The site on this DUF192 domain-containing protein from an Altiarchaeales archaeon posed a mixed chemical problem: methionines and other nonpolar side chains lay among charged and hydroxyl-bearing residues, mostly in loops. A binder had to cover the nonpolar surface without burying polar groups unpartnered.

Target sequence: MPELPEGKTIVINENTYEVSFAETGMELMTGLKGVASLDPYAAMLFDFGMIMEVIMTPKGCLIPLDVAFISGDGKVEEIKTLDPANGFTQSSSMRVRYALEAPVGFFEQNGISVGDTISNL

Starting nanobody (VHH) sequence: QVQLVESGGGLVQPGGSLRLSCVASGFTSSDDYIEYMGWFRQAPGKEREGLSLIDAEDDDDTSYSDSVKGRFTISRDNAKNTVYLQMNSLKPEDTAVYYCVAYAIRYPHLERYWGQGTQVTVSS

Folding the sequences together gives this model.
Amino acid sequence: MPELPEGKTIVINENTYEVSFAETGMELMTGLKGVASLDPYAAMLFDFGMIMEVIMTPKGCLIPLDVAFISGDGKVEEIKTLDPANGFTQSSSMRVRYALEAPVGFFEQNGISVGDTISNL
Amino acid sequence: QVQLVESGGGLVQPGGSLRLSCVASGFTSSDDYIEYMGWFRQAPGKEREGLSLIDAEDDDDTSYSDSVKGRFTISRDNAKNTVYLQMNSLKPEDTAVYYCVAYAIRYPHLERYWGQGTQVTVSS
């Protein structure tokens, strides 16, 4: 099973989460390909280093995921499902800086919605 | 410059068939690597919706939206950077502008390129 990048702590609505952190080119390209479990992390945070249309692919992913597209100032702009079974990409409808990928249901289970703020990005 | 050119649109009666083609050009280096090609459509007043994707290297790695599964078939010609969409059992609801799409890796991210679109009208 592929090793996950070194993590960091983020804050969503006053709660802390440990996330795997992808920021280098290879980490961003790899994402969660070949990963069956995010343990010990709640999610993977992607920092693209610029504001852009972000496109996420399920190619190579073993589990269905939800993806949050996050503005440069930490606002959750959209949440979409990225399902390997159907093969379709998901993209942000606006330009964003970050994506946060988590197992399907994570955002709902933790009360995280569009409009919420993530800090310590 | 990356270009995608669609052809094969037109007017067809309900129950009829059309075959769309899309030729990709302008991908000139190993750093610009096509991952997928496929088709979207956009009906008036609606958001553009994905219809089908095909892997650039594996003809059997295809995906379809539920709205077209069983009626539309995607295929490609390896030698010509061309993707096709065979559309059978067409319905008035399939009336839309059909766009070719290519997803290419520009390290370290995936980028998406659109064609200019071809009109398909299904009407008696």
């Amino acid at each position: 099973m592929p090793e996950l990048p070194e993590g960091k702590t983020i804050v969503i609505n006053e709660n802390t989460y440990e996330v795997s952190f992808a920021e280098t080119g290879m980490e961003l390209m790899t994402g969660l390909k070949g990963v069956a479990s995010l343990d010990p992390y709640a999610a993977m945070l992607f920092d693209f280093g610029m504001i852009m249309e972000v496109i996420m692919t399920p190619k190579g992913c073993l589990i269905p995921l939800d993806v949050a597209f996050i503005s440069g100032d930490g606002k959750v702009e959209e949440i979409k499902t990225l399902d390997p079974a159907n093969g379709f990409t998901q993209s942000s409808s606006m330009r964003v800086r970050y994506a946060l990928e988590a197992p399907v249901g994570f955002f709902e289970q933790n009360g995280i919605s569009v409009g919420d703020t993530i800090s310590n990005l | 410059q990356v270009q995608l050119v669609e052809s094969g649109g037109g007017l067809v009666q309900p129950g009829g068939s059309l075959r769309l083609s899309c030729v990709a050009s302008g991908f000139t280096s190993s750093d610009d690597y096509i991952e997928y090609m496929g088709w979207f459509r956009q009906a008036p007043g609606k958001e553009r919706e994905g219809l089908s994707l095909i892997d650039a290297e594996d003809d059997d790695d295809t995906s379809y939206s539920d709205s077209v599964k069983g009626r539309f078939t995607i295929s490609r010609d390896n030698a010509k950077n061309t993707v096709y969409l065979q559309m059978n059992s067409l319905k008035p609801e399939d009336t839309a502008v059909y766009y070719c799409v290519a997803y290419a890796i520009r390290y370290p991210h995936l980028e998406r390129y659109w064609g200019q679109g071809t009109q398909v009208t299904v009407s008696s």

A series of mutants was ranked, each against the working design, meaning the best sequence up to that point. All structures were modeled, and every outcome was a prediction drawn from the modeled interface, not a measurement. Substitutions were all in the binder, and numbering ran sequentially along each chain rather than by an antibody scheme.

## Mutant 1: Y103L/P108Y

Y103L/P108Y altered CDR3, where Tyr103 lay against target Ile55 and Thr89, hydrogen-bonding to the latter, and Pro108 touched target Gly25. Relative to the starting design, predicted binding deteriorated sharply. No reliable complex emerged. Either the lost hydroxyl or crowding near target Gly25 could have been responsible.

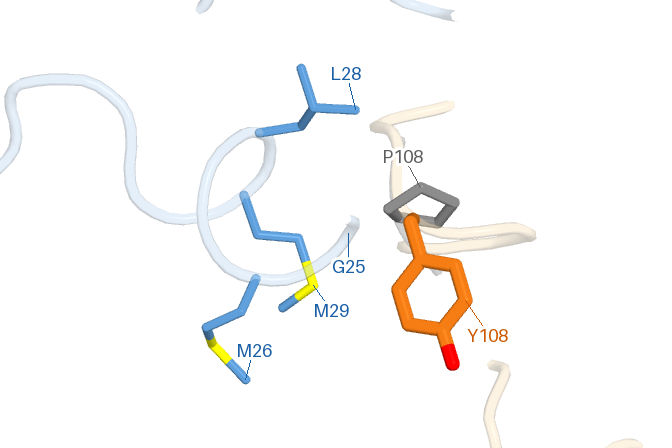
P108Y is shown with the old side chain gray, the new one orange, and target Gly25, Met26, Leu28 and Met29 blue. Only one of the repeated predictions is pictured each time, with dashes for its possible hydrogen bonds; the text counts only contacts that most of the models share.

## Mutant 2: Y107L

Y107L replaced a CDR3 tyrosine that covered target Gly25 and Met29 and hydrogen-bonded to the Met26 backbone. With leucine in place, modeled engagement was far worse. The binder's placement became uncertain, suggesting that the ring, its hydroxyl or both mattered.

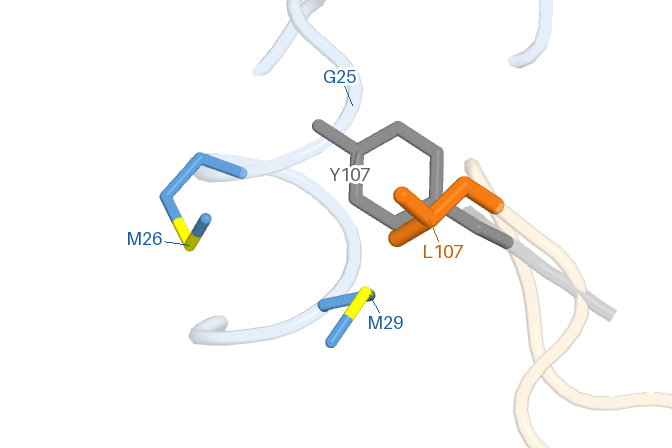
Y107L is shown with target Gly25, Met26 and Met29.

## Mutant 3: L53I

L53I shifted the branch point of a CDR2 side chain resting on target Phe88. Predicted binding paralleled that of the working design, which was retained. Isoleucine kept the contact, apparently an adequate nonpolar substitute, and binder Ser63 gained a hydrogen bond to the target Gly87 backbone.

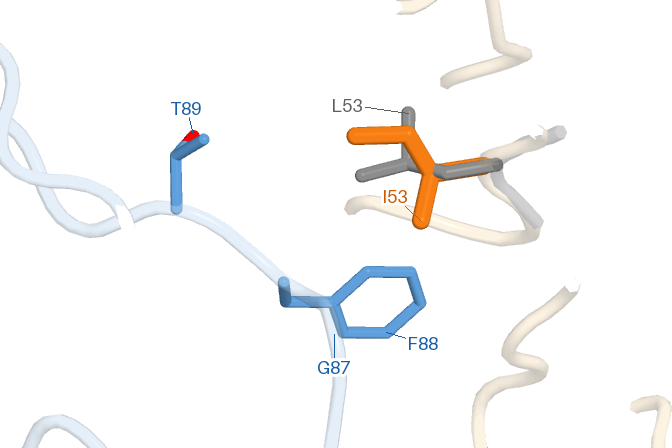
L53I is shown with target Gly87, Phe88 and Thr89.

## Mutant 4: Y36E/R112I

Y36E/R112I changed two loops. In CDR1, Tyr36 had hydrogen-bonded to target Thr57 and touched Lys59 and Thr89; in CDR3, Arg112 had formed a salt bridge with target Glu53 and a hydrogen bond to Ser91. Predicted binding deteriorated greatly, leaving no dependable pose. Lost polar contacts were a plausible cause, but neither substitution was isolated.

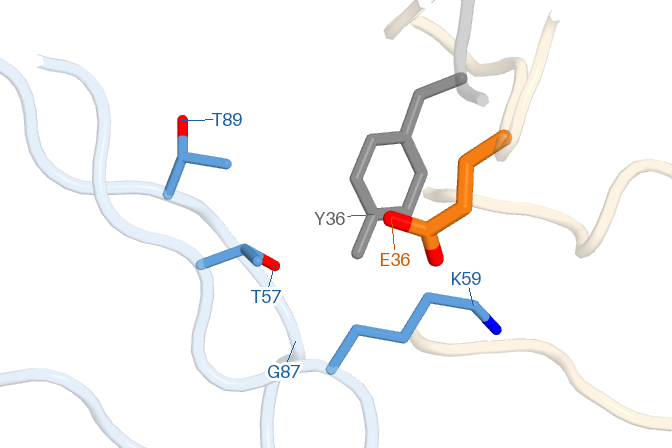
Y36E is shown with target Thr57, Lys59, Gly87 and Thr89.

## Mutant 5: L53A

L53A shortened the CDR2 leucine adjoining target Phe88. With alanine in place, predicted engagement was far poorer, and the complex could not be modeled confidently. A methyl group was probably too small to cover the ring as leucine and isoleucine had.

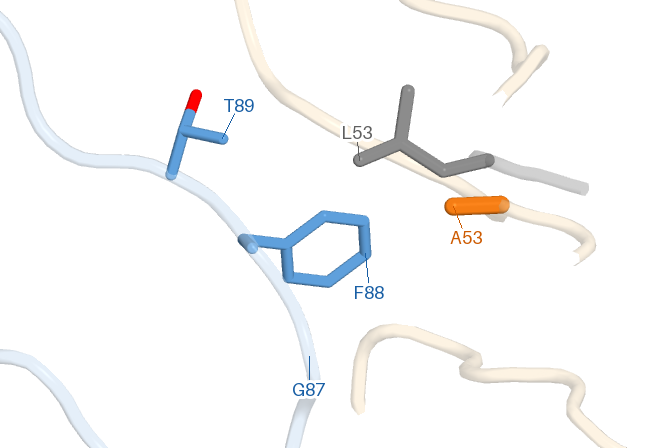
L53A is shown with target Gly87, Phe88 and Thr89.

## Mutant 6: E35F

E35F replaced a CDR1 glutamate that lay against target Lys59 and formed a salt bridge with it. In computed binding, the mutant greatly underperformed the working design. Its contacts were unresolved, but a bulky, uncharged ring likely suited the lysine poorly.

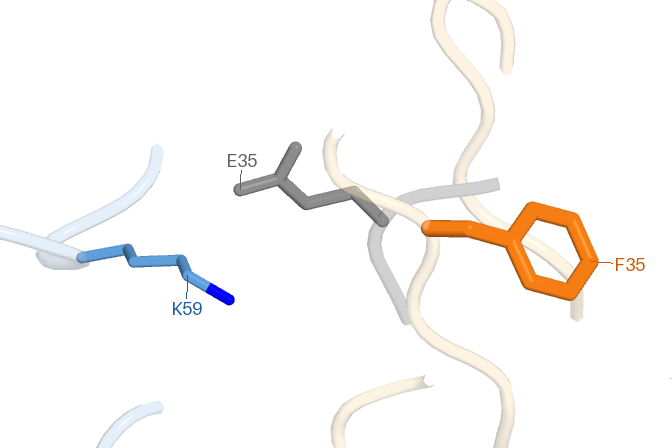
E35F is overlaid on the earlier design's pose beside target Lys59.

## Mutant 7: H109T

H109T exchanged the CDR3 histidine touching target Met52 for threonine. Predicted binding deteriorated steeply, and no trustworthy arrangement was obtained. The short, branched side chain may have lacked the reach and flat face that histidine offered the methionine.

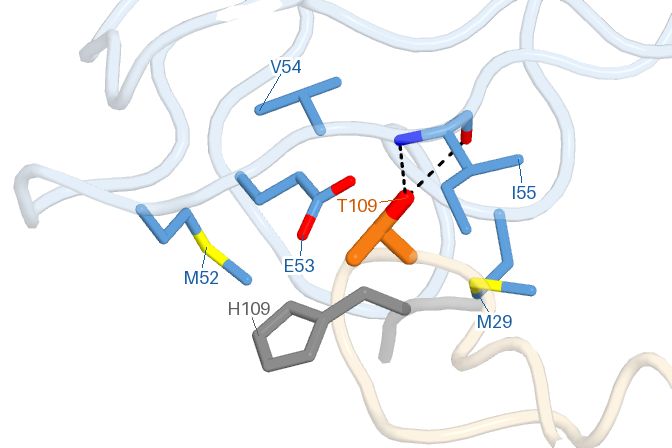
H109T is shown with target Met29, Met52, Glu53, Val54 and Ile55.

## Mutant 8: Y36E/Y107F

Y36E/Y107F replaced two hydrogen-bonding tyrosines: Tyr36, which contacted target Thr57, Lys59 and Thr89, and Tyr107, which contacted target Gly25, Met26 and Met29. With both substitutions in place, predicted engagement was better, and this mutant became the working design.

Glu36 lay against target Lys59 and formed a salt bridge with it, while Phe107 covered target Gly25, Met26 and Met29. Charge pairing, nonpolar packing or both may have outweighed the lost hydrogen bonds. The comparison with Y107L suggested that the ring mattered more than the hydroxyl, and suspicion in mutant 4 shifted toward R112I.

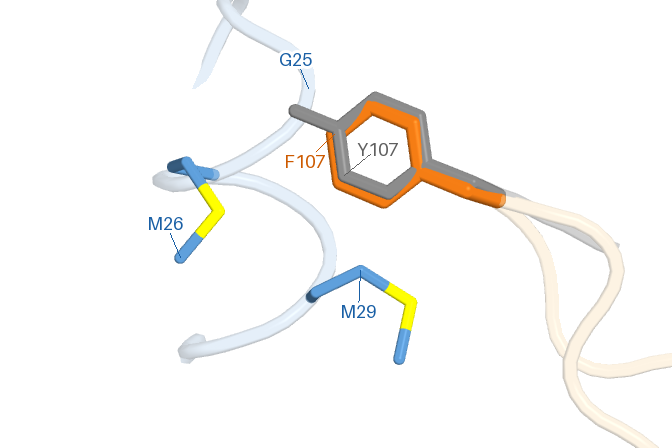
Y107F is shown with target Gly25, Met26 and Met29.

## Mutant 9: R112M

R112M removed the CDR3 arginine that paired with target Glu53, hydrogen-bonded to Ser91 and now also leaned on Ile55. The mutant underperformed the working design in predicted binding. Methionine only grazed target Ile55, so a long nonpolar chain apparently could not replace the charged guanidinium group.

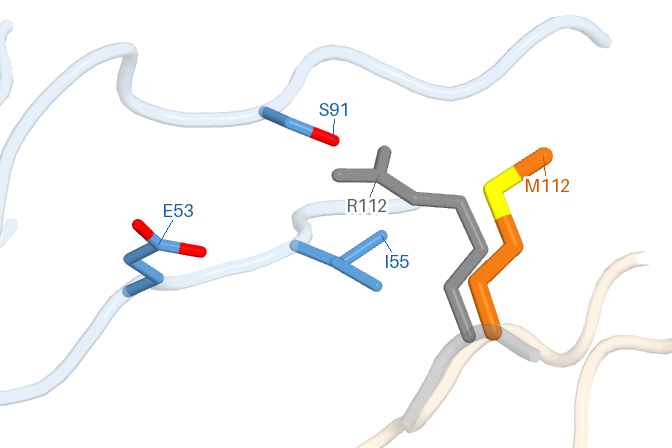
R112M is shown with target Glu53, Ile55 and Ser91.

## Mutant 10: E35K/L110E

E35K/L110E reversed the charge of Glu35, which still touched target Lys59, and made an acid of CDR3 Leu110, which covered target Ile55 and Thr57. Predicted binding deteriorated severely, with no credible pose. Repulsion between lysines and burial of a carboxylate against nonpolar surface were both possible causes.

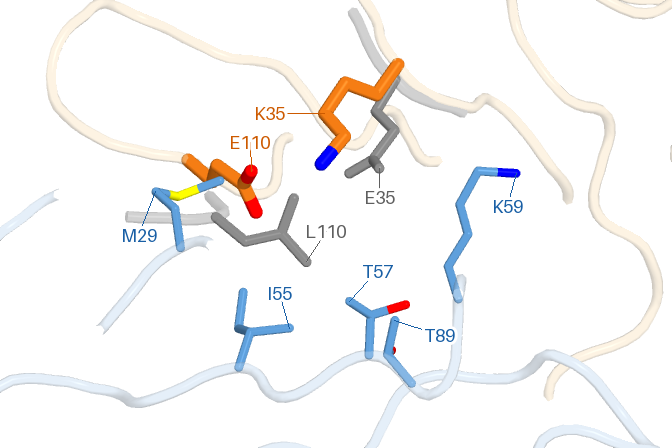
E35K/L110E is overlaid on the earlier design's pose with target Met29, Ile55, Thr57, Lys59 and Thr89.

## Mutant 11: R112G

R112G deleted the side chain reaching target Glu53, Ile55 and Ser91. With glycine in place, modeled engagement was far worse. Only a marginal contact with target Ile55 remained. Lost bulk or a looser backbone might explain why glycine fared worse than methionine.

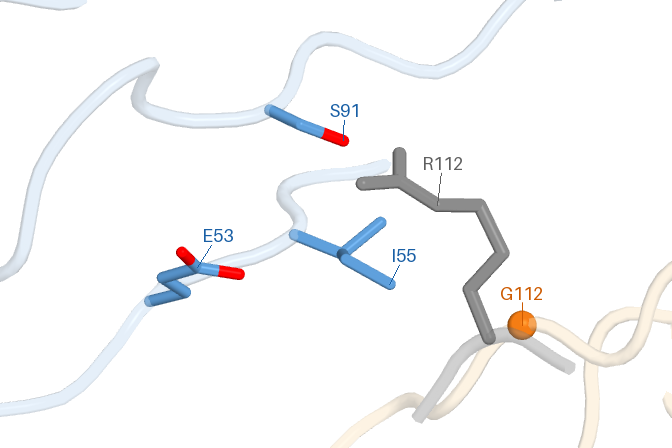
R112G is shown with target Glu53, Ile55 and Ser91.

## Mutant 12: E35D/L53I

E35D/L53I shortened the CDR1 acid touching target Lys59 and reshaped the CDR2 residue on target Phe88. Predicted binding fell below that of the working design. Asp35 formed a salt bridge with the lysine, but Ile53 scarcely reached the phenylalanine. Poorer packing may have outweighed the ion pair, although L53I alone had been neutral in the starting background and neither substitution could be singled out.

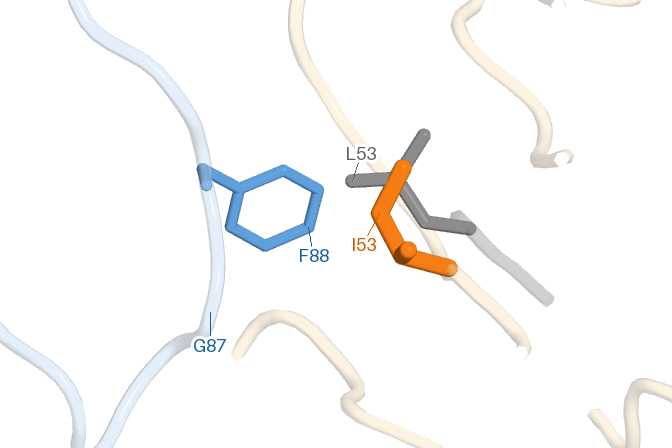
L53I is shown with target Gly87 and Phe88.

## Mutant 13: D32L

D32L replaced a CDR1 aspartate that had no persistent target contact. Predicted binding improved, and the substitution joined Y36E/Y107F in the working design. Leu32 made no lasting contact either, although binder Pro108 now reached target Leu28. An indirect effect on loop conformation was possible, but the contacts did not establish a cause.

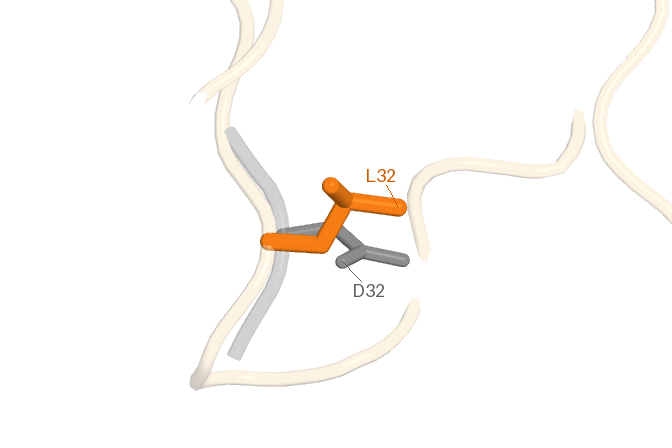
D32L is shown with no target residue near enough to draw.

## Mutant 14: F107V/R112N

F107V/R112N replaced the CDR3 ring lying on target Gly25 and Met26 and the arginine contacting target Glu53, Ile55 and Ser91. With this pair in place, predicted engagement was far weaker, and the binder could not be placed reliably. Either shorter side chain may have fallen short of its partners.

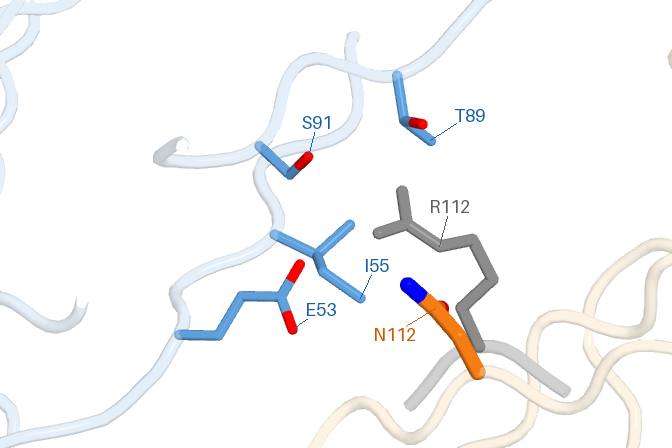
R112N is overlaid on the earlier design's pose with target Glu53, Ile55, Thr89 and Ser91.

## Mutant 15: E35W/R112Q

E35W/R112Q neutralized both Glu35, beside target Lys59, and Arg112, the partner of target Glu53, Ile55 and Ser91. Computed binding underperformed the working design by a wide margin, and no convincing complex formed. The indole's bulk, the lost charges or both could have contributed.

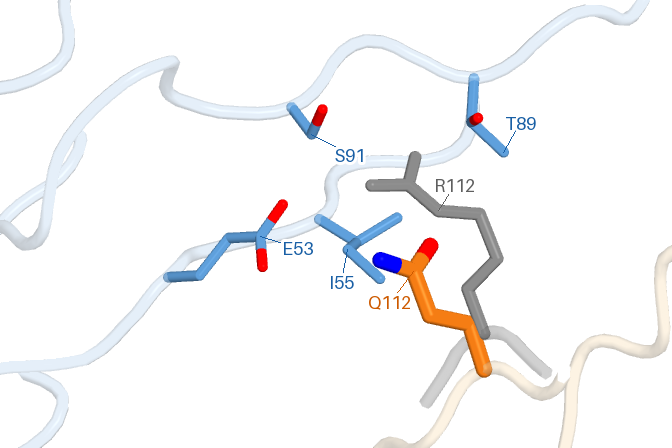
R112Q is overlaid on the earlier design's pose with target Glu53, Ile55, Thr89 and Ser91.

## Mutant 16: R112T

R112T put a small polar residue where arginine had spanned target Glu53, Ile55 and Ser91. Predicted binding deteriorated sharply, and the pose was uncertain. A hydroxyl presumably could not compensate for arginine's charge and reach.

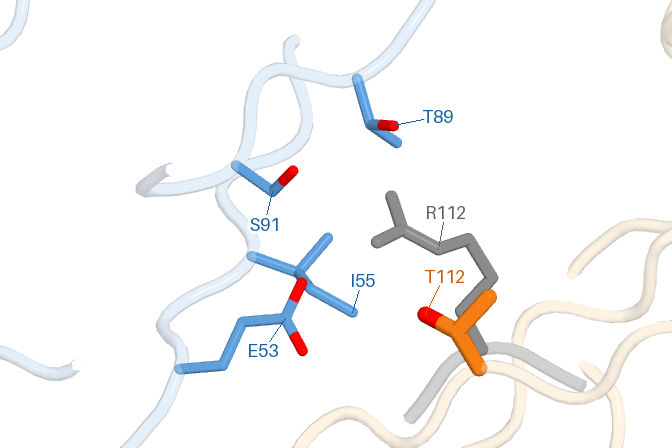
R112T is overlaid on the earlier design's pose with target Glu53, Ile55, Thr89 and Ser91.

## Mutant 17: L53Y

L53Y introduced an aromatic ring where the CDR2 leucine met target Phe88. With tyrosine in place, modeled engagement was far worse. Tyr53 touched target Gly87 and Phe88, and binder framework Ser65 also met that phenylalanine, but binder Glu36 lost its packing and salt bridge with target Lys59. Accommodating the larger ring probably disturbed this charge pair.

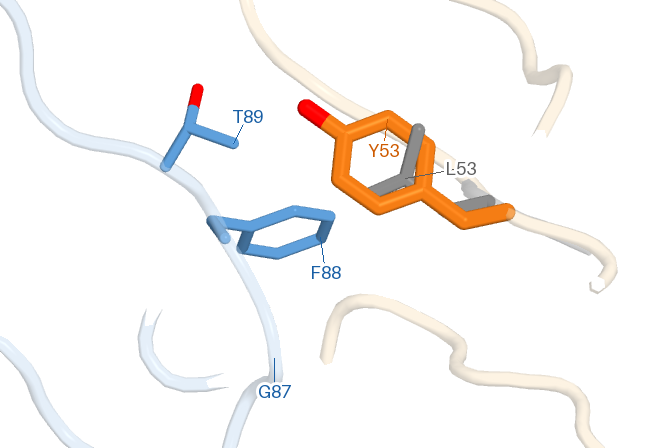
L53Y is shown with target Gly87, Phe88 and Thr89.

## Mutant 18: Y33R

Y33R replaced a CDR1 tyrosine that lacked any stable target contact. Predicted binding paralleled that of the working design, so the substitution was not kept. Arginine likewise found no regular partner, consistent with a peripheral position.

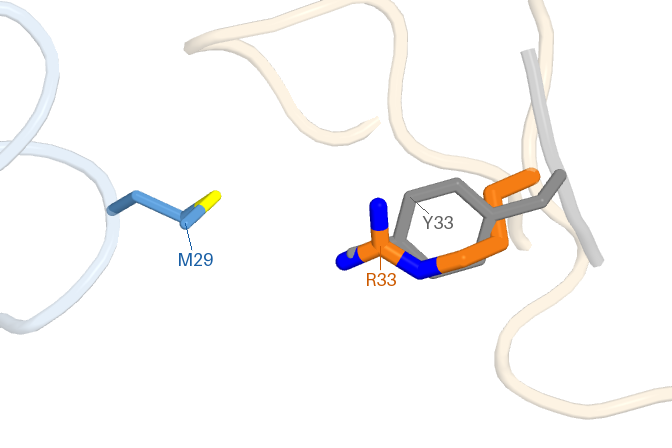
Y33R is shown with target Met29.

## Overall ranking and site preferences

The best design carried D32L/Y36E/Y107F and ranked far above the start in predicted binding, with a moderately confident modeled interface.

Final sequence: QVQLVESGGGLVQPGGSLRLSCVASGFTSSDLYIEEMGWFRQAPGKEREGLSLIDAEDDDDTSYSDSVKGRFTISRDNAKNTVYLQMNSLKPEDTAVYYCVAYAIRFPHLERYWGQGTQVTVSS

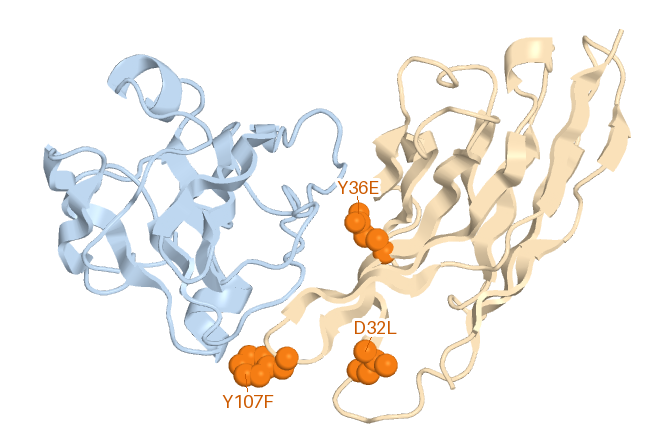
The final complex is shown with the target pale blue, the binder pale orange, and the D32L/Y36E/Y107F side chains as orange spheres.

The predictions favored complementary charge in two places. Binder Glu36, Asp55 and Asp61 formed salt bridges with target Lys59, with Glu35 alongside, while binder Arg112 paired with target Glu53 and hydrogen-bonded to Ser91. Every mutant lacking that arginine or Glu35 ranked lower, though several carried a second substitution.

Elsewhere, the favored binder offered an aromatic ring at 107, flanked by Ile105 and Pro108, to the target's helical Gly25, Met26, Leu28 and Met29. It placed a medium aliphatic side chain at 53, preferably leucine, on target Phe88. It also kept Tyr103 on target Thr89, His109 on target Met52 and Leu110 on target Ile55 and Thr57, although positions 103, 108 and 110 were changed only in double mutants. Leucine was preferred to aspartate at binder position 32 despite making no steady contact. The predictions argued against bulky or positive residues at 35, very small or aromatic residues at 53, loss of the rings at 107 and 109, and uncharged residues at 112.